# Reading an antibody interface on a YCII-related protein, side chain by side chain

The antibody in this series covered a largely helical surface of a YCII-related domain-containing protein. Its light chain lay along a stretch where small residues alternated with charged ones, while its heavy chain reached a neighbouring hydrophobic patch. All structures and binding effects described here, however plausible, were computed rather than measured.

Target sequence: MLFAIARRDKPGMAEKRVELLGAHAEYQKGFMDRITFGGGLVADGTDVENFVYGPDGIREVTGNILILDVPNRADAEAFHANDPYTLGGIFELAIIEPFLQRVPPITSE

Starting antibody Fv, heavy-chain and light-chain variable domains: VH: QVQLVQSGAEVKKPGASVKVSCKGSGYTFTVGPVHWVRQAPGQRLEWIGEIVLLFLTTKYNQKFKGRVTLTVDISASTAYMELSSLRSEDTAVYYCARPGGDLVAADIIWGQGTLVTVSS VL: DVVMTQSPLSLPVTPGEPASISCRSSQSLLSFEVFNFLNWYLQKPGQSPQLLIYGASTRASGVPDRFSGSGSGTDFTLKISRVEAEDVGVYYCMQSLYIPDTFGQGTKVEIK

Backbone model:
């Protein structure tokens, strides 16, 4: 079952994101087969076509959106709650809801 | 103090099974992975698999295809690795490893190792 | 499997001098375009491995600043700016991006 997880950082979390990047990356790696779509949120005017991640690029990210495939809401909430970014207090807002994917159409074969 | 304490050394015959335990203390068993790694005499470290405690998802090195089972008893803070159909080349020191302590730092702690000797 | 190749395999050193160990991966270890899944471990004689560096360049807690890691993608380096007697042992690089996780051959560091 798909869940949308949308998160927005508290102000001033750029250095905390860099500090927690390793822990977050290791955490998220264990769930890559369940993440069907995801990306970082950036400010208006960011040159997304030429965006370079790395430690400097991570400082420009202020939240994220991902689509997680888990059986139920409790699992989606546990995934979010145990994220090192969540435990480190980065997020001021987290939206977790069941997701109906319409575009692109799901073609499970 | 965060520690991983493994069960004692074992001597087994070919074809038998072995189950190594790895008990955490000084912290709550977290949702992170427990890795299992072995080292045969004079050889490099070899990853066996992991169990991710959130959802109890297992991933295995295909080299051990069907012979390894990873489990956990969360209430006992203990992970287990069972290796079946033992061969002489399975003689090694077996380690568990996992993130320990502060989740803000991605530190990995290792158990003391368990020598498994497979001989006829 | 991702092949990890270390050089040199044996490194005799004089205390106080720098040391450098290279590690090459057969595939890029850079994922999410921001993180290299490359660790460095030290296994001292008779001990379990201990984490020195994760993410190619981040020192683990309690690791002295004479240890540093660098590199990205496929080529990585561990440096010891001033080797001490307690630094002897076997150094391993490890990738954890692709299953199975894989280690290099090890570099044995000894006092000469």
């Amino acid at each position: 079952m798909l869940f949308a997880i949308a998160r927005r950082d508290k102000p001033g979390m750029a250095e905390k994101r860099v500090e927690l990047l390793g822990a977050h990356a290791e955490y998220q790696k264990g769930f890559m087969d369940r993440i069907t779509f995801g990306g970082g949120l950036v400010a208006d005017g960011t040159d997304v076509e030429n965006f370079v991640y790395g430690p400097d690029g991570i400082r420009e990210v202020t939240g994220n959106i991902l689509i997680l495939d888990v059986p139920n809401r409790a699992d989606a909430e546990a995934f979010h709650a145990n994220d090192p970014y969540t435990l480190g207090g980065i997020f001021e807002l987290a939206i977790i809801e069941p997701f109906l994917q319409r575009v692109p159409p799901i073609t499970s074969e | 103090q965060v520690q991983l304490v493994q069960s004692g050394a074992e001597v087994k015959k070919p074809g038998a099974s072995v189950k190594v335990s790895c008990k955490g203390s000084g912290y709550t068993f977290t949702v992170g992975p427990v890795h299992w790694v072995r080292q045969a005499p004079g050889q490099r470290l070899e990853w066996i698999g992991e169990i991710v405690l959130l959802f109890l998802t297992t991933k295995y090195n295909q080299k051990f295809k069907g012979r390894v089972t990873l489990t956990v008893d969360i209430s006992a803070s203990t992970a287990y690795m069972e290796l079946s159909s033992l061969r002489s080349e399975d003689t090694a020191v077996y380690y568990c490893a996992r993130p320990g302590g502060d989740l803000v730092a991605a530190d990995i702690i290792w158990g003391q190792g368990t020598l498994v000797t497979v001989s006829s | 499997d991702v092949v990890m190749t270390q050089s040199p395999l044996s490194l005799p050193v004089t205390p106080g001098e720098p040391a450098s160990i290279s590690c090459r991966s057969s595939q890029s270890l850079l994922s999410f375009e921001v993180f290299n899944f490359l660790n460095w471990y030290l296994q001292k004689p008779g001990q379990s491995p201990q984490l020195l560096i994760y993410g190619a360049s981040t020192r683990a807690s309690g690791v002295p600043d004479r240890f540093s890691g660098s590199g990205s993608g496929t080529d990585f380096t561990l440096k010891i700016s001033r080797v001490e007697a307690e630094d002897v042992g076997v150094y391993y690089c490890m990738q954890s991006l692709y299953i199975p996780d894989t280690f290099g051959q090890g570099t044995k560091v000894e006092i000469k």

Residues are numbered sequentially along each chain, without an antibody numbering scheme. Each trial was built on and compared with the parent sequence, meaning the best-ranked design up to that point.

## 1. Light-chain F37D

Compared with the parent sequence, the antibody carrying light-chain F37D showed a large loss of predicted affinity. Phe37, in CDR-L1, had rested against target Ala25, Glu26 and Lys29. With aspartate there, the antibody could not be placed reliably on the target. Losing the ring and bringing a negative charge near target Glu26 were both plausible causes. Phe37 stayed.

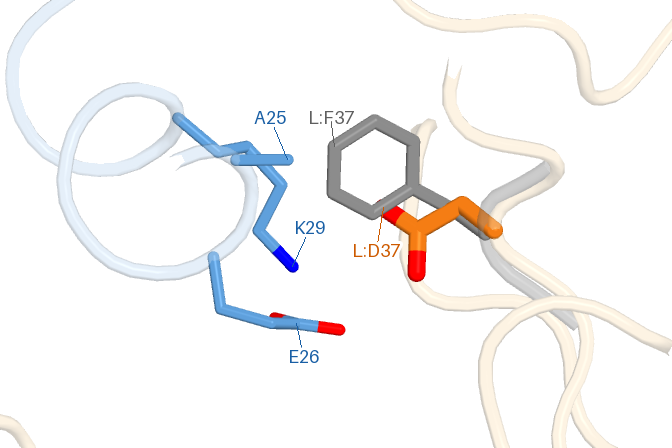
Light-chain F37D laid onto the parent pose, with the old side chain gray, the new one orange, and target Ala25, Glu26 and Lys29 blue. Each close-up shows one of several predicted models, with close polar atoms joined by dashes; some don't hold up in repeat predictions, and the text doesn't count them.

## 2. Light-chain L97V

Following light-chain L97V, the antibody was predicted to bind about as strongly as before. Leu97, in CDR-L3, had only grazed target Lys29, and the shorter valine made no consistent contact. There was apparently little to lose, and the parent sequence was kept.

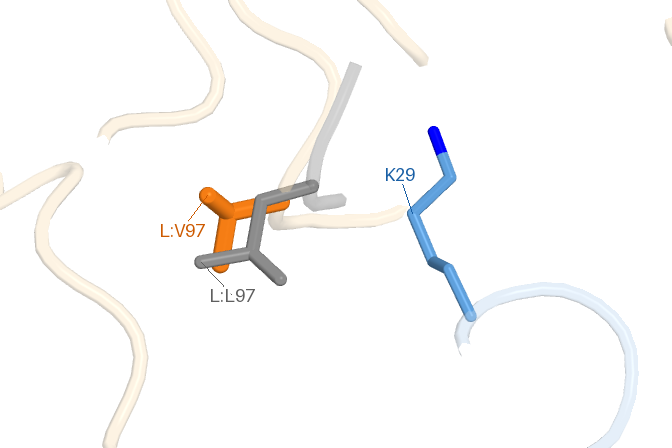
Light-chain L97V beside target Lys29.

## 3. Heavy-chain F55Q and V104R, light-chain F37H

Combining heavy-chain F55Q and V104R with light-chain F37H loosened the modelled hold on the target. Phe55, in CDR-H2, had nestled among target Phe31, Arg34, Val70 and Asp75. Val104, in CDR-H3, had met target Glu19 and Leu20, and light-chain Phe37 had covered target Ala25, Glu26 and Lys29.

All three substitutions traded hydrophobic side chains for polar or charged ones, which probably cost packing. No dependable pose emerged, and the loss could not be assigned to any one of them. None was retained.

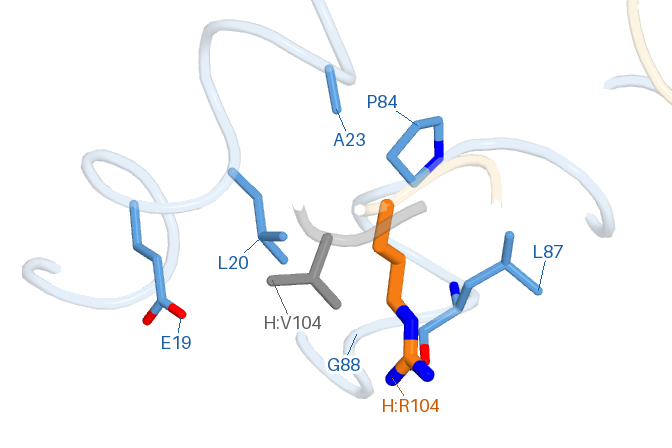
Heavy-chain V104R with target Glu19, Leu20, Ala23, Pro84, Leu87 and Gly88.

## 4. Heavy-chain L103N

With heavy-chain L103N present, computed binding appeared essentially unaffected. Leu103, in CDR-H3, had brushed target Ala23 and Pro84, and asparagine kept only the light touch on Ala23. Heavy-chain Val104 and Ala105 gained contact with target Glu26, without evident net benefit. Leu103 remained.

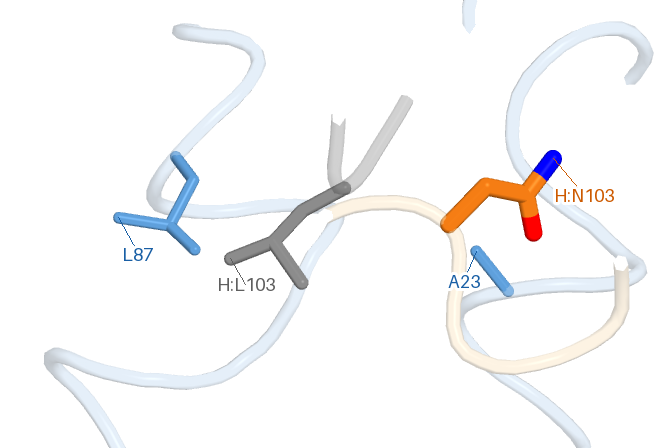
Heavy-chain L103N near target Ala23 and Leu87.

## 5. Light-chain V34G

The antibody bearing light-chain V34G was predicted to engage the target more tightly than the parent sequence did. Val34, in CDR-L1, had pressed against target Leu21, Tyr53, Gly54 and Ile58, whereas glycine merely skimmed Tyr53 and Gly54. Next door, however, light-chain Glu33 gained hydrogen bonds to target His24 and Gln28.

Glycine has no side chain and permits backbone angles that valine resists, so it may have let the loop settle into a better position. V34G joined the parent sequence.

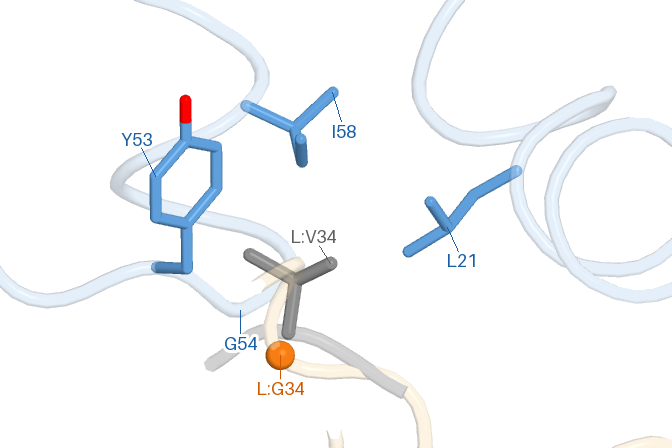
Light-chain V34G with target Leu21, Tyr53, Gly54 and Ile58.

## 6. Heavy-chain L54R

Relative to the parent sequence, heavy-chain L54R brought a loss of predicted affinity. Leu54, in CDR-H2, had sat against target Phe31 and Ala78. Arginine lost Phe31 and made only glancing contact with target Asp75, Ala78 and Asn82. A long, charged side chain seemed a poor match for this nonpolar spot, and it formed no compensating salt bridge with Asp75. Leu54 was kept.

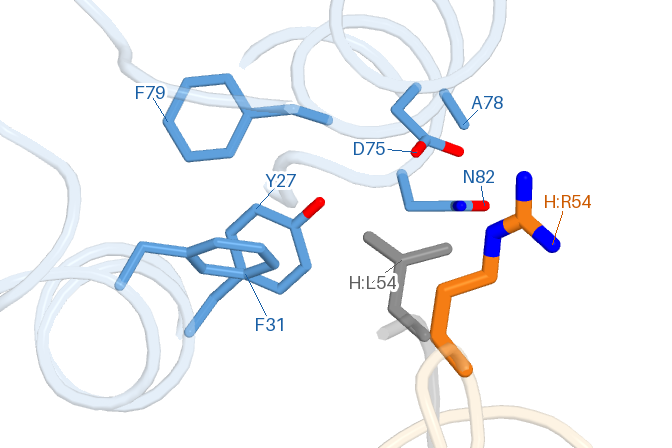
Heavy-chain L54R among target Tyr27, Phe31, Asp75, Ala78, Phe79 and Asn82.

## 7. Light-chain F35L

After light-chain F35L, the antibody was expected to bind far more weakly. Phe35, in CDR-L1, had spanned target Leu21, Gly22 and Ala25, but leucine reached only Ala25. Light-chain Phe37 also lost contact with target Glu26. Glycine and alanine leave a shallow surface on a helix, which a flat ring probably covered better than a branched side chain could. The substitution was dropped.

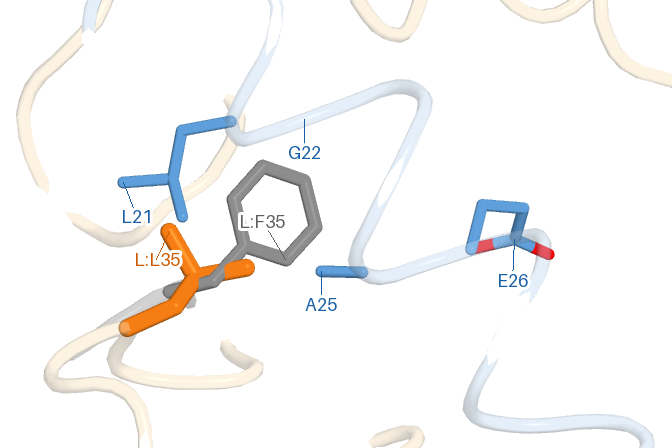
Light-chain F35L against target Leu21, Gly22, Ala25 and Glu26.

## 8. Heavy-chain L54I

The effect of heavy-chain L54I was a looser predicted hold. Isoleucine preserved leucine's contacts with target Phe31 and Ala78 and added Asn82, while heavy-chain Val31 lost its own contact with that asparagine. These contacts did not clearly explain the decline, though branching closer to the backbone may have disturbed the fit. Leu54 again stayed.

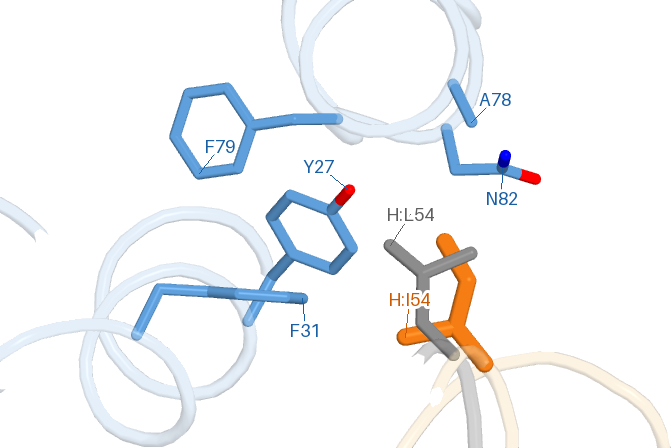
Heavy-chain L54I with target Tyr27, Phe31, Ala78, Phe79 and Asn82.

## 9. Light-chain F35Y

In the presence of light-chain F35Y, modelled binding appeared enhanced. Tyrosine kept the ring over target Gly22 and Ala25, exchanged contact with Leu21 for Glu26, and hydrogen-bonded to that glutamate. Heavy-chain Ala106 also came against target Glu26.

Together with the leucine result, this suggested that the position favored an aromatic ring and had room for a polar tip. F35Y was carried forward.

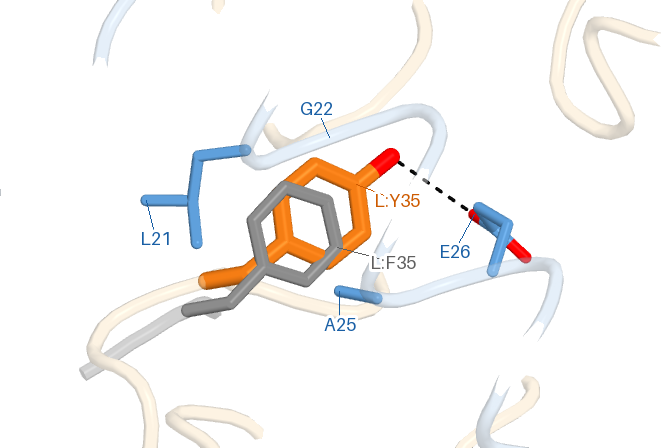
Light-chain F35Y beside target Leu21, Gly22, Ala25 and Glu26.

## 10. Heavy-chain A105K

With heavy-chain A105K, the antibody was computed to engage the target more tightly than the parent sequence did. Ala105, in CDR-H3, had lightly touched target Glu26 and Tyr27, and lysine just reached Ala23. Meanwhile, heavy-chain Val104 gained packing against target Leu20 and Leu87, and heavy-chain Ala106 left target Glu26.

Since lysine formed no salt bridge with the target, the benefit may have come indirectly, through a shift of the loop. A105K entered the parent sequence.

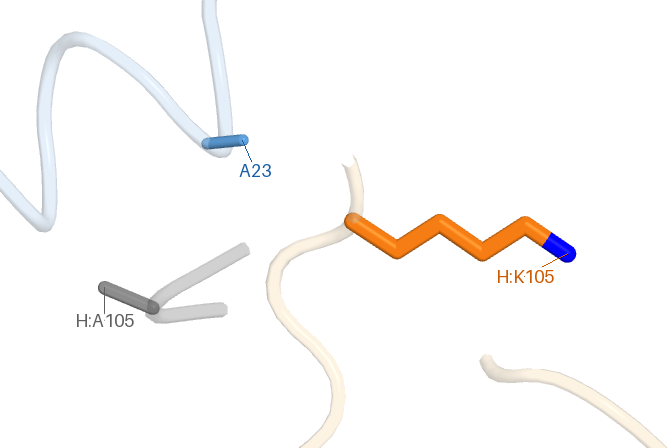
Heavy-chain A105K near target Ala23, with the previous antibody laid onto the new pose.

## 11. Heavy-chain T57D and V104T, light-chain S96R

Against the parent sequence, the antibody carrying heavy-chain T57D and V104T plus light-chain S96R showed a gain in predicted affinity. In CDR-H2, Asp57 replaced threonine's hydrogen bond to target Arg34 with a salt bridge. In CDR-H3, Thr104, similar in shape to valine, maintained the packing against target Leu20 and Leu87.

In CDR-L3, Arg96 preserved serine's backbone hydrogen bond to target Lys29 and added a salt bridge to target Glu26. It also put a positive charge close to Lys29, and light-chain Tyr35 lost its hydrogen bond to Glu26. The new charge pairs plausibly outweighed these costs, but no substitution was tested alone. All three were retained.

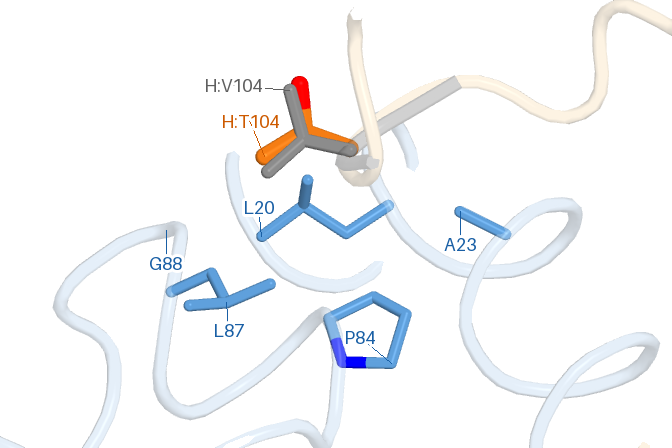
Heavy-chain V104T with target Leu20, Ala23, Pro84, Leu87 and Gly88.

## 12. Heavy-chain T104S

Following heavy-chain T104S, predicted binding was about as strong as before. Threonine had leaned on target Leu20 and Leu87, while serine only skirted Glu19, Leu20 and Ala23. Light-chain Arg96 gained packing against target Glu26, which may have compensated, or the lost contacts may have mattered little. Thr104 remained.

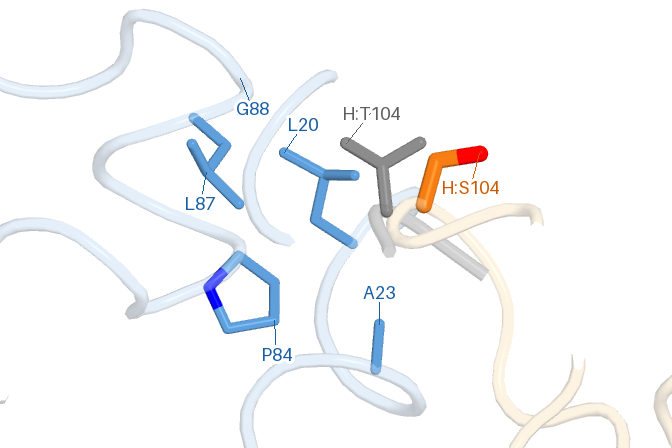
Heavy-chain T104S near target Leu20, Ala23, Pro84, Leu87 and Gly88.

## 13. Light-chain E33Y

Light-chain E33Y left the modelled hold neither appreciably tighter nor looser. Glu33, in CDR-L1, had hydrogen-bonded to target His24 and Gln28. Tyrosine kept the bond to Gln28 and lay against His24, Ala25 and Gln28, while light-chain Tyr35 regained its bond to target Glu26. The exchange looked roughly even, and the parent sequence stood.

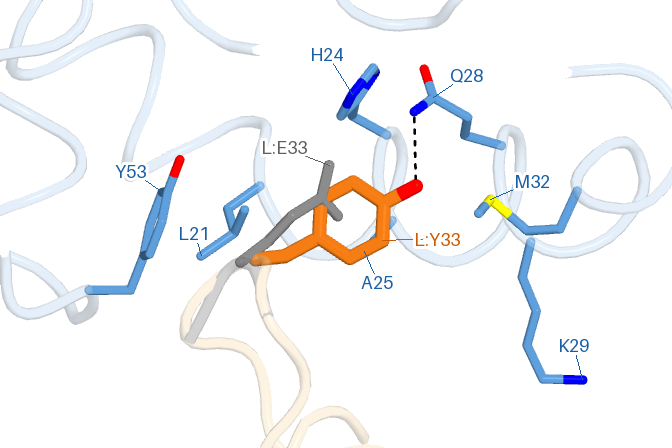
Light-chain E33Y with nearby target residues, including His24, Ala25 and Gln28.

## 14. Light-chain E33L

With light-chain E33L in place, computed binding appeared largely unchanged. Leucine gave up the hydrogen bonds to target His24 and Gln28 and rested on Ala25. Those bonds therefore seemed dispensable, a reason for caution in crediting them with the earlier gain from V34G. Glu33 was kept.

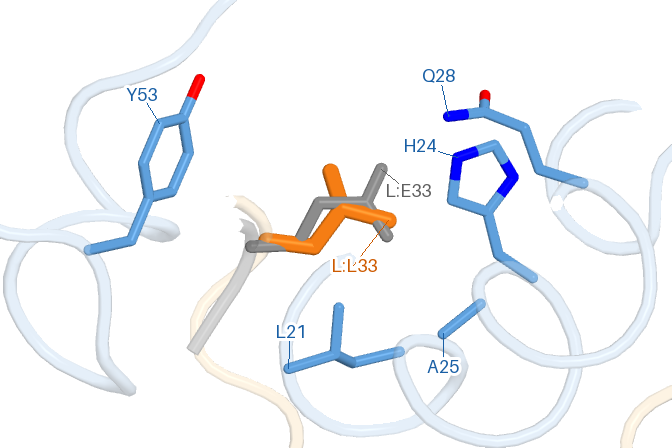
Light-chain E33L with target Leu21, His24, Ala25, Gln28 and Tyr53.

## The resulting design and the target's preferences

The best design was the one from trial 11, whose predicted binding ranked far above that of the start. It carried heavy-chain T57D, V104T and A105K, and light-chain V34G, F35Y and S96R.

Final sequence: VH: QVQLVQSGAEVKKPGASVKVSCKGSGYTFTVGPVHWVRQAPGQRLEWIGEIVLLFLDTKYNQKFKGRVTLTVDISASTAYMELSSLRSEDTAVYYCARPGGDLTKADIIWGQGTLVTVSS VL: DVVMTQSPLSLPVTPGEPASISCRSSQSLLSFEGYNFLNWYLQKPGQSPQLLIYGASTRASGVPDRFSGSGSGTDFTLKISRVEAEDVGVYYCMQRLYIPDTFGQGTKVEIK

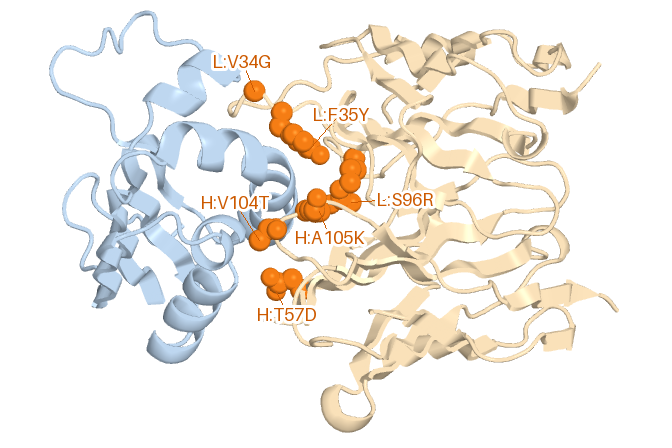
The whole final complex, with the target pale blue, the antibody pale orange, and side chains that differ from the start as orange spheres.

On the light chain, the predictions favored aromatic rings at positions 35 and 37, covering the target helix from Leu21 to Lys29. Tyrosine was preferred at 35, and glycine over valine beside it at 34. On the heavy chain, they favored hydrophobic packing around target Phe31, supplied by Val52, Leu54 and Phe55, although only Leu54 was varied alone.

Around these contacts, the favored design paired opposite charges: heavy-chain Asp57 with target Arg34, heavy-chain Lys59 with target Asp33, and light-chain Arg96 with target Glu26. Lysine was preferred to alanine at heavy-chain 105, with a small, uncharged residue at 104 facing target Leu20 and Leu87. Light-chain 33 and 97 and heavy-chain 103 tolerated the alternatives tried.

The predictions argued most strongly against aspartate at light-chain 37 and leucine at light-chain 35. They also disfavored making several hydrophobic contacts polar at once, and replacing heavy-chain Leu54 with arginine or even its close relative isoleucine.